# Mutating a minibinder against Streptomyces 4-hydroxybenzoyl-CoA thioesterase

The surface this binder covers lies mostly near the C-terminus of Streptomyces 4-hydroxybenzoyl-CoA thioesterase, where a helix and its flanking loops present a mix of nonpolar and charged side chains. The 75-residue minibinder lays a four-stranded sheet across it. All structures and binding effects described here are computed, not measured.

Target sequence: MTRTFDIELVATTGDTNMVGNVYFATFIKWQGLCRELCLAKHAPSFLQRLDGDISALTESTSCKYLDELWVGDRVSVRMSIPWIRLHLMPLKFAYFRIDENGEKLVAQGEQMIACMRRNGREFQPGPWPAEMLALGEYMGSDIRRAFTT

Starting binder: MSLEEELKEIMEEAAKKYVKENFGVDEFEPEVYLKGDDDVLRLYAVVELSDGKYVYLRLVFPLDSDSFEIEVLAQ

In silico complex, binder last:
């Protein structure tokens, strides 16, 4: 069963440019917020370890903009985890504008995050902790495939 | 000790035995996470093998059953 982690926002003047439409970089900020709230709810022990022997590196982030958002719009940001392999975990984001007529997809985003583990003074790619595997399965991620490179 | 704690210990030992038998690794403490719902306990384990490789395992124990299953999730 595939699940998303969803947050709802209202776009404010702090999210917009002078004209009143949501600034393109705000969509990336909302990815970070959605990810952090998901971890706070479903993987709090992972968050507590981030100042120790483990870190999460954001290798890439992107957003494809399909329609505009304006001050006062209700926005649903929905995150999913399509798979987990080795030290890698992609995140996908769908952004919906919500109004009296329903919802409309207005943007799509992606991140690639990598698990980094301390080896002496350096961090190197390493396995996700078991809590993150449990989160992935809860969200319906494909975690059964082995990677070959 | 609660029933969940007893089951956790049994599942951890089963995971250690599985890893020893299938990957030849001894004397390790797997990193584990236990997650339960109404009718199933799941234990997730991350096991580091020699040479920097690792294995993800999942053990599933249906509470209406006398047995559990072990599955390799990723390598």
């Amino acid at each position: 069963m595939t699940r998303t982690f969803d947050i709802e926002l209202v776009a404010t003047t702090g999210d917009t440019n002078m004209v009143g439409n949501v600034y393109f970089a705000t969509f990336i900020k909302w990815q970070g917020l959605c990810r952090e709230l998901c971890l706070a709810k479903h993987a709090p022990s992972f968050l507590q370890r981030l100042d120790g022997d483990i870190s999460a590196l954001t290798e890439s982030t992107s957003c494809k903009y399909l329609d505009e958002l304006w001050v006062g719009d209700r926005v649903s940001v929905r995150m999913s985890i399509p798979w987990i392999r080795l030290h890698l975990m992609p995140l996908k984001f769908a952004y919906f504008r919500i109004d009296e007529n329903g919802e409309k997809l207005v943007a799509q985003g992606e991140q690639m995050i990598a698990c980094m583990r301390r080896n002496g003074r350096e961090f190197q790619p390493g396995p996700w902790p078991a809590e993150m595997l449990a989160l992935g399965e809860y969200m319906g991620s494909d975690i059964r495939r082995a990677f070959t490179t | 000790m609660s029933l969940e704690e007893e089951l956790k210990e049994i599942m951890e030992e089963a995971a250690k035995k599985y890893v020893k038998e299938n990957f030849g690794v001894d004397e390790f403490e797997p990193e584990v996470y236990l997650k339960g719902d109404d009718d199933v306990l799941r234990l997730y384990a991350v096991v580091e093998l020699s040479d920097g490789k690792y294995v993800y395992l999942r053990l599933v124990f249906p509470l209406d059953s006398d047995s559990f299953e072990i599955e390799v999730l990723a390598q």

Each mutant is built on the running best and compared with it, beginning with the starting binder.

## Tyr33His

For this binder, Tyr33His is predicted to hinder binding. On strand 1, Tyr33 rests against Ala130, Glu131 and Ala134 of the target helix. The smaller histidine may cover that stretch less well, but the mutant cannot be placed reliably enough to check.

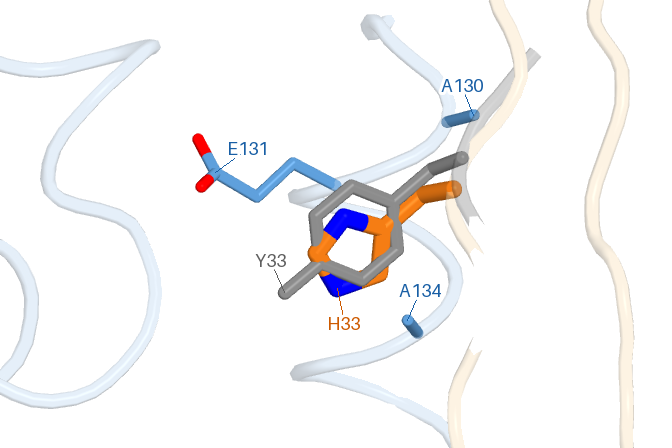
Tyr33His, with the old side chain in gray, the new one in orange and target Ala130, Glu131 and Ala134 in blue. Each close-up shows one of several predicted models, with close polar atoms joined by dashes; the discussion ignores those that don't recur across predictions.

## Val46Trp

With Val46Trp, interaction with the target is expected to be disfavoured. Val46, on strand 2, fits against target Pro127, Pro129 and Ala130. The mutant's docking is uncertain, though an indole is plausibly too bulky for this spot.

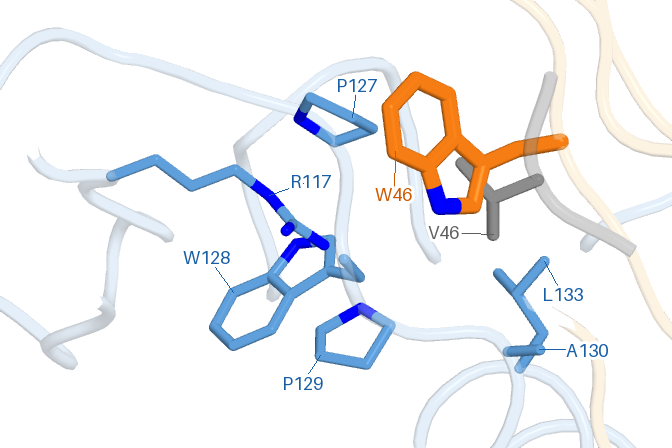
Val46Trp beside target Pro127, Pro129 and Ala130.

## Glu71Tyr

The binder with Glu71Tyr is predicted to underperform the running best. Glu71, on strand 4, forms a salt bridge with target Arg144. No dependable complex emerges, but a neutral tyrosine cannot keep that charge pairing, which may explain the loss.

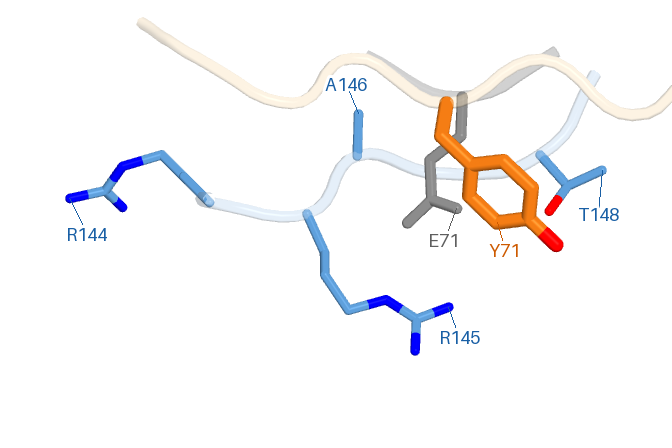
Glu71Tyr near target Arg144, Arg145, Ala146 and Thr148.

## Arg42Leu

Arg42Leu gives a computed loss in affinity. Arg42, on strand 2, only grazes target Glu137, and the leucine's placement is unresolved. Losing a positive charge near that glutamate could matter, though so faint a contact is thin evidence.

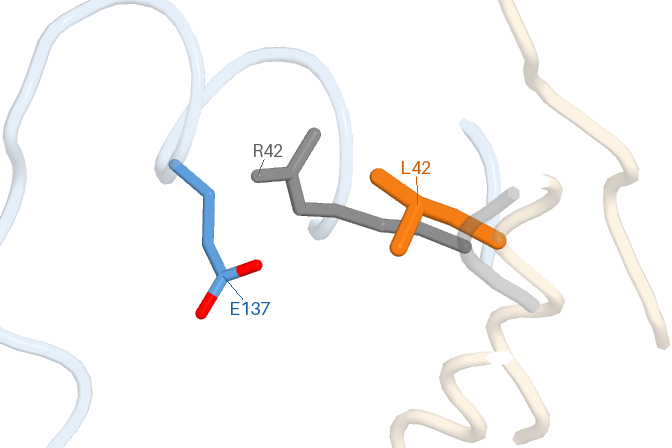
Arg42Leu with target Glu137.

## Glu31Asp

Glu31Asp is predicted to help binding. Glu31, on strand 1, forms salt bridges with target Arg49 and Arg117 and leans on Pro129. Aspartate, one methylene shorter, gives these up and hydrogen-bonds to the backbone of target Ala130. Binder Lys35 also gains contact with target Tyr138, and binder Val46 with target Leu133.

Backbone NH groups at the start of a helix are good partners for a short carboxylate, which may be why the trade pays. This mutant becomes the running best.

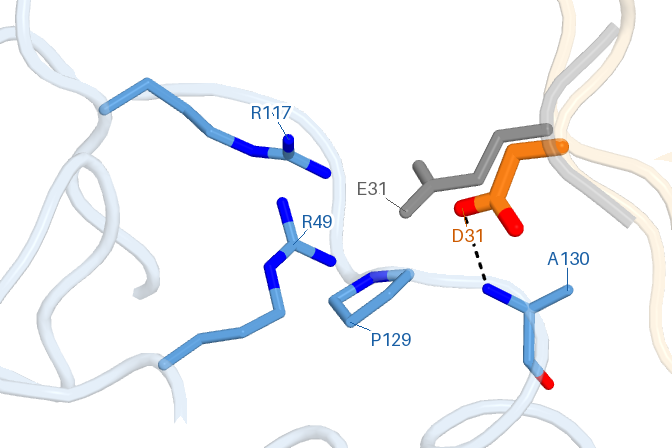
Glu31Asp among target Arg49, Arg117, Pro129 and Ala130.

## Val32Leu + Tyr54Leu

Under Val32Leu + Tyr54Leu, the modelled interaction is strongly disfavoured. Val32, on strand 1, hardly reaches target Ala130. Tyr54, on strand 3, lies against target Leu86, Gly126 and Pro127 and hydrogen-bonds to the His87 backbone. The tyrosine has more to lose, but with two mutations and no trustworthy pose, this mutant cannot settle the blame.

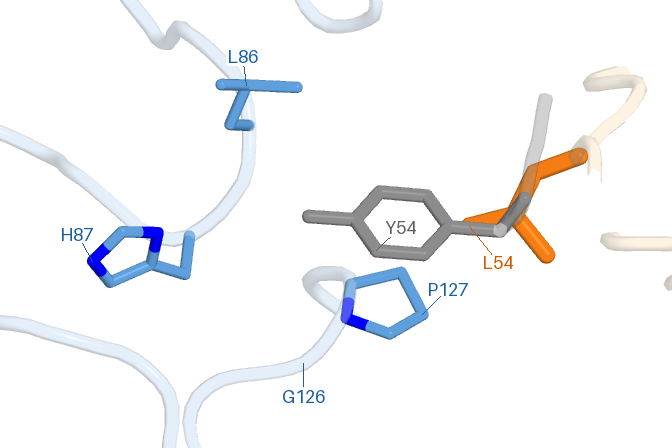
Tyr54Leu beside target Leu86, His87, Gly126 and Pro127.

## Tyr56Phe

The binder with Tyr56Phe is predicted to outbind the running best. Tyr56, on strand 3, hydrogen-bonds to the backbones of target Leu86 and Trp128 and touches Leu86, Pro127 and Leu133. Without the hydroxyl, the binder shifts, and Phe56 sits among target Ala130, Leu133, Ile143 and Phe147.

Binder Val46 and Tyr54 now also reach target Phe147, and binder Asp31 meets target Pro129. In exchange, binder Lys35, Tyr44 and Val46 let go of target Tyr138, Leu133 and Pro127, respectively. The likely gain is a nonpolar cluster around Phe147, where a plain phenyl ring has no hydroxyl to satisfy. Tyr56Phe is carried forward with Glu31Asp.

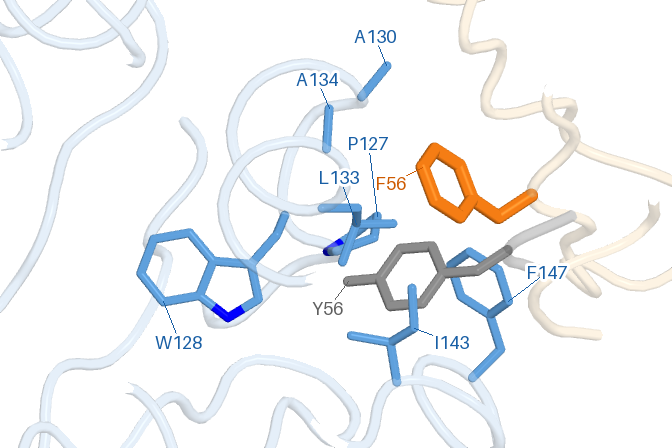
Tyr56Phe among target Ala130, Leu133, Ile143 and Phe147.

## Gln75Glu

Gln75Glu shows essentially no change in computed affinity. Either side chain at the binder's last position only brushes target Arg144, Phe147 and Thr148, so the added charge apparently finds no firm partner. Gln75 stays.

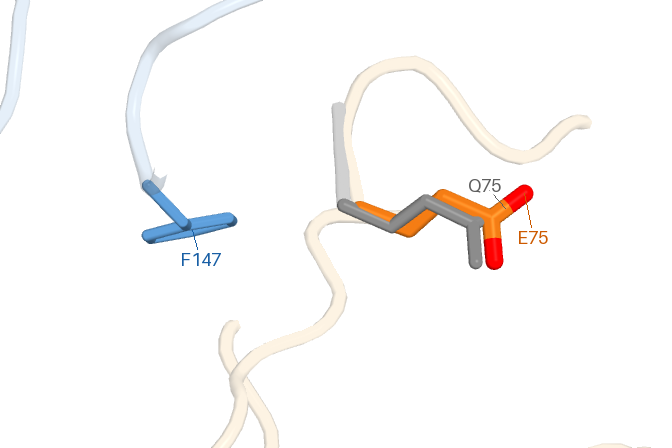
Gln75Glu near target Phe147.

## Tyr33His + Tyr54His

For this binder, Tyr33His + Tyr54His is expected to hinder binding. His33 keeps target Glu131 but loses Ala130 and Ala134. His54 touches target Pro127 and Phe147 just as the tyrosine does, and binder Phe56 picks up target Ala134. Two smaller, more polar rings may bury less nonpolar surface, though their effects cannot be separated.

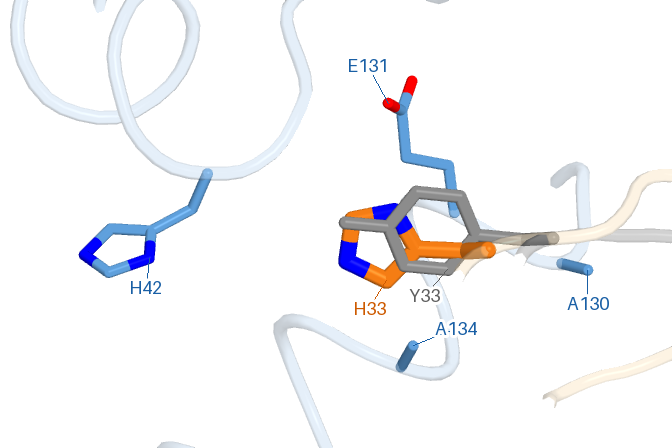
Tyr33His with target His42, Ala130, Glu131 and Ala134.

## Val46Trp on the Glu31Asp + Tyr56Phe background

With Val46Trp here, the interaction is predicted to be strongly disfavoured. Val46 now sits against target Ala130 and Phe147, and tryptophan again yields no reliable binding mode. The shifted interface seems to have no room for it either.

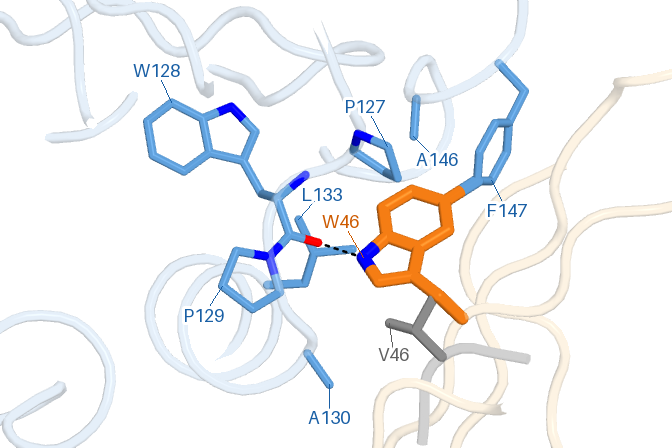
Val46Trp beside target Pro129, Ala130, Leu133 and Phe147.

## Tyr33His + Val55Ala

The binder with Tyr33His + Val55Ala is computed to outbind the running best. His33 holds target Ala130 and Glu131 while giving up Ala134. Position 55, on strand 3, only skims target Phe147 as either valine or alanine.

These contacts do not explain the gain. Tyr33His loses in its earlier settings and Val55Ala has not been tried alone, so the credit belongs to the pair. Both join the running best.

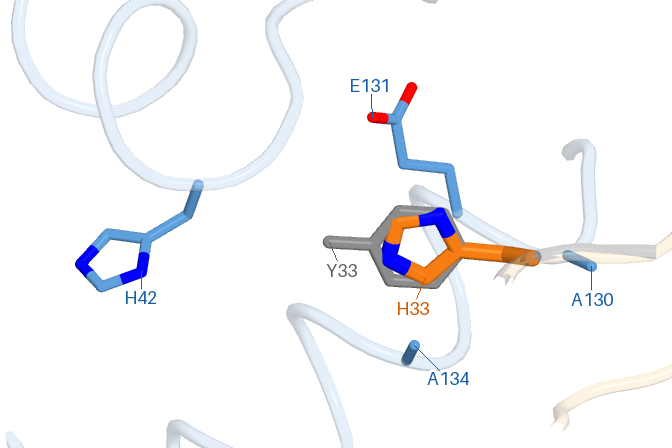
Tyr33His near target His42, Ala130, Glu131 and Ala134.

## His33Arg

His33Arg brings a large loss in predicted affinity. Histidine lies against target Ala130 and Glu131, whereas arginine finds no lasting partner, despite that glutamate's opposite charge.

Binder Asp31 also loses target Pro129 and Ala130, including its backbone hydrogen bond. Binder Glu29 gains a salt bridge to target Arg117 and contact with Pro129, and binder Val32 meets target Ala130, but these apparently do not compensate.

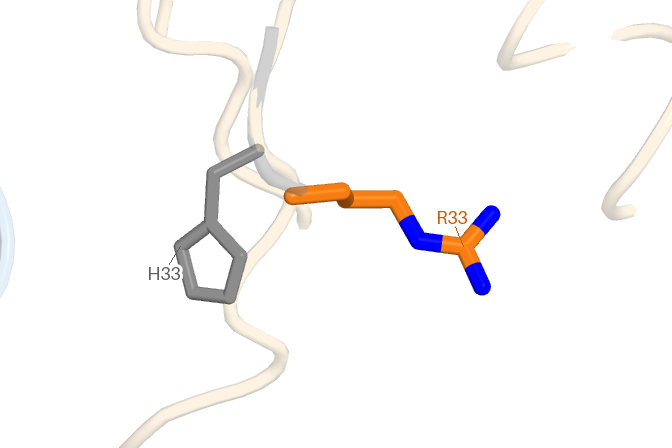
His33Arg with the old binder overlaid on the new pose and no target residue close enough to draw.

## Glu9Ala + Lys53Arg

Glu9Ala + Lys53Arg is modelled as hindering binding. Neither position 9, on the binder's first helix, nor position 53, on strand 3, keeps in contact with the target before or after. The interface offers no explanation.

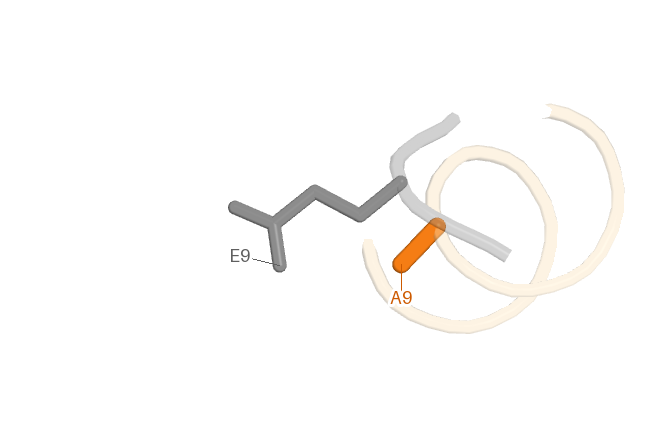
Glu9Ala, with no target residue within drawing range.

## Val46Leu + Glu69Ser

Under Val46Leu + Glu69Ser, interaction with the target is expected to be disfavoured. Leu46 retains target Ala130 and Phe147 and adds Leu133, while binder Phe56 gains target Ala134. Position 69, on strand 4, has no stable target contact in either form. Touching more residues need not mean a better fit.

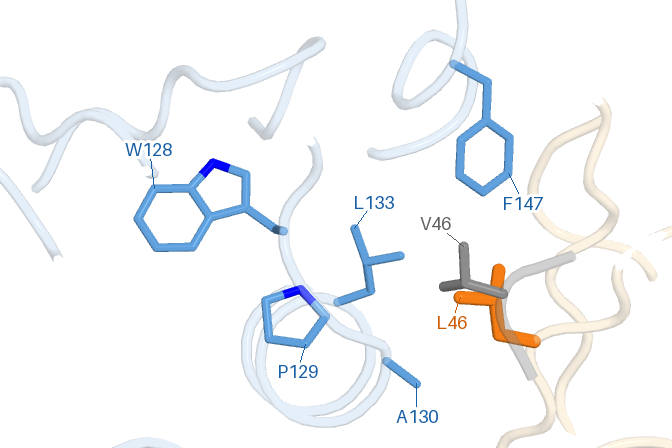
Val46Leu against target Ala130, Leu133 and Phe147.

## Pro62Asp

The binder with Pro62Asp is predicted to fall short of the running best. Neither residue at this strand 3 position engages the target, so contacts do not account for the loss. Replacing a rigid proline might loosen the binder's own backbone.

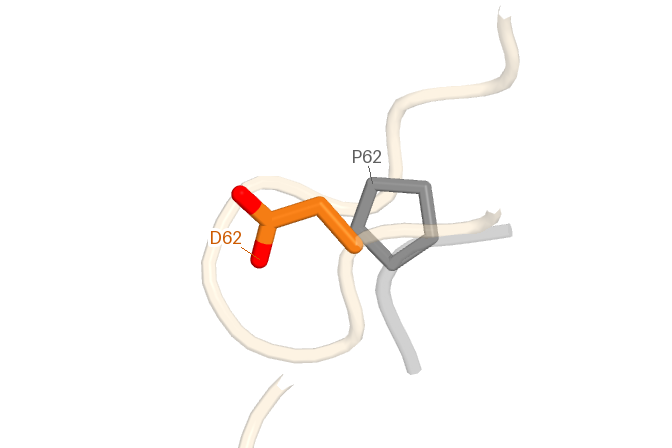
Pro62Asp, with no target residue near enough to show.

## Val46Leu

Val46Leu alone gives a large computed loss in affinity. Leucine again adds target Leu133 to Ala130 and Phe147, and binder Phe56 reaches target Ala134. This time binder Val32 moves onto target Ala130 and Glu131, while binder Asp31 loses its hydrogen bond and its packing at target Pro129 and Ala130.

One extra carbon may be enough to disturb how the sheet sits on the helix. The milder loss alongside Glu69Ser suggests that mutation offsets some of the cost, by an unclear route.

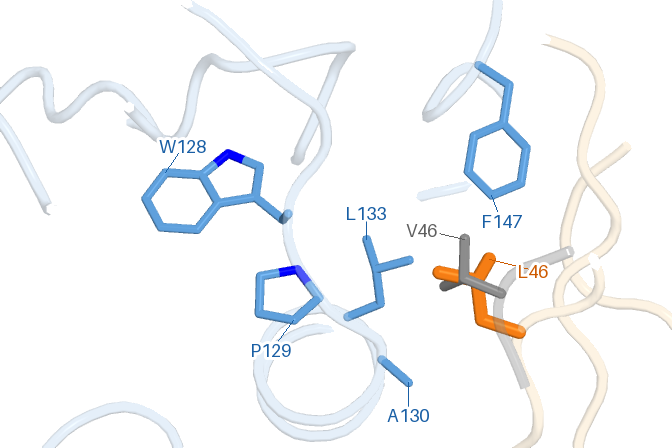
Val46Leu with target Pro129, Ala130, Leu133 and Phe147.

## Tyr54Leu

For this binder, Tyr54Leu is predicted to hinder binding severely. Leucine touches the same target residues as tyrosine, Pro127 and Phe147, so the list of partners does not explain it. A broad, flat ring probably fits against proline and phenylalanine better than a branched chain does.

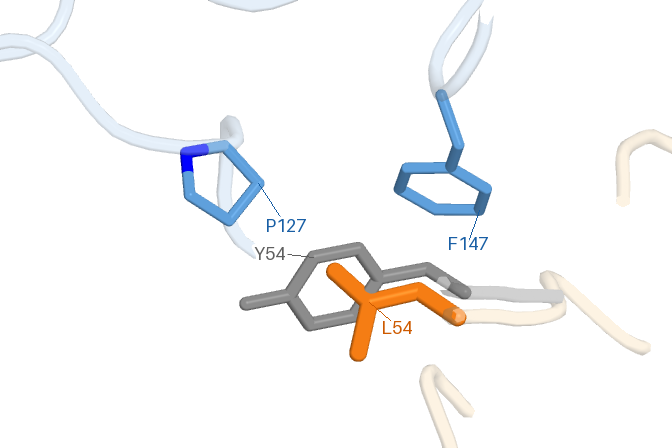
Tyr54Leu beside target Pro127 and Phe147.

## The final design and what the target wants

The overall best is Glu31Asp + Tyr33His + Val55Ala + Tyr56Phe. It is predicted to bind far better than the starting binder, and its interface is modelled with confidence.

Final sequence: MSLEEELKEIMEEAAKKYVKENFGVDEFEPDVHLKGDDDVLRLYAVVELSDGKYAFLRLVFPLDSDSFEIEVLAQ

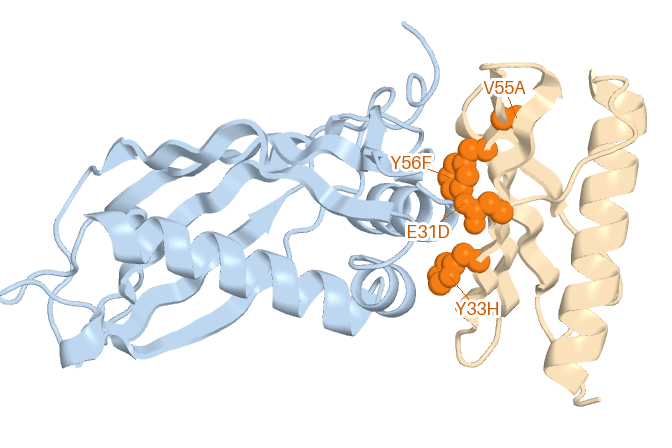
The final complex, with the target in pale blue, the binder in pale orange and the mutated side chains as orange spheres.

The predictions favour a nonpolar centre, with binder Phe56 against target Ala130, Leu133, Ile143 and Phe147. Beside it, they prefer a compact valine at binder position 46 and a tyrosine at 54, over target Pro127 and Phe147.

At the start of the target helix, they favour the short carboxylate of binder Asp31, bonded to the backbone of target Ala130. Binder His33 lies next to it, but is favoured only in combination with Ala55. Further along, binder Tyr44 and Arg58 hold target Glu137 through a hydrogen bond and a salt bridge, while binder Leu73 and Ala74 cover target Ile143 and Arg144, respectively. These four positions are untested by mutation.

The predictions argue against extra bulk at binder position 46, leucine at 54, arginine at 33 and a hydroxyl on the ring at 56. They also favour leaving binder Arg42, Pro62 and Glu71 in place over the replacements tried, even though these lie outside the centre of the interface.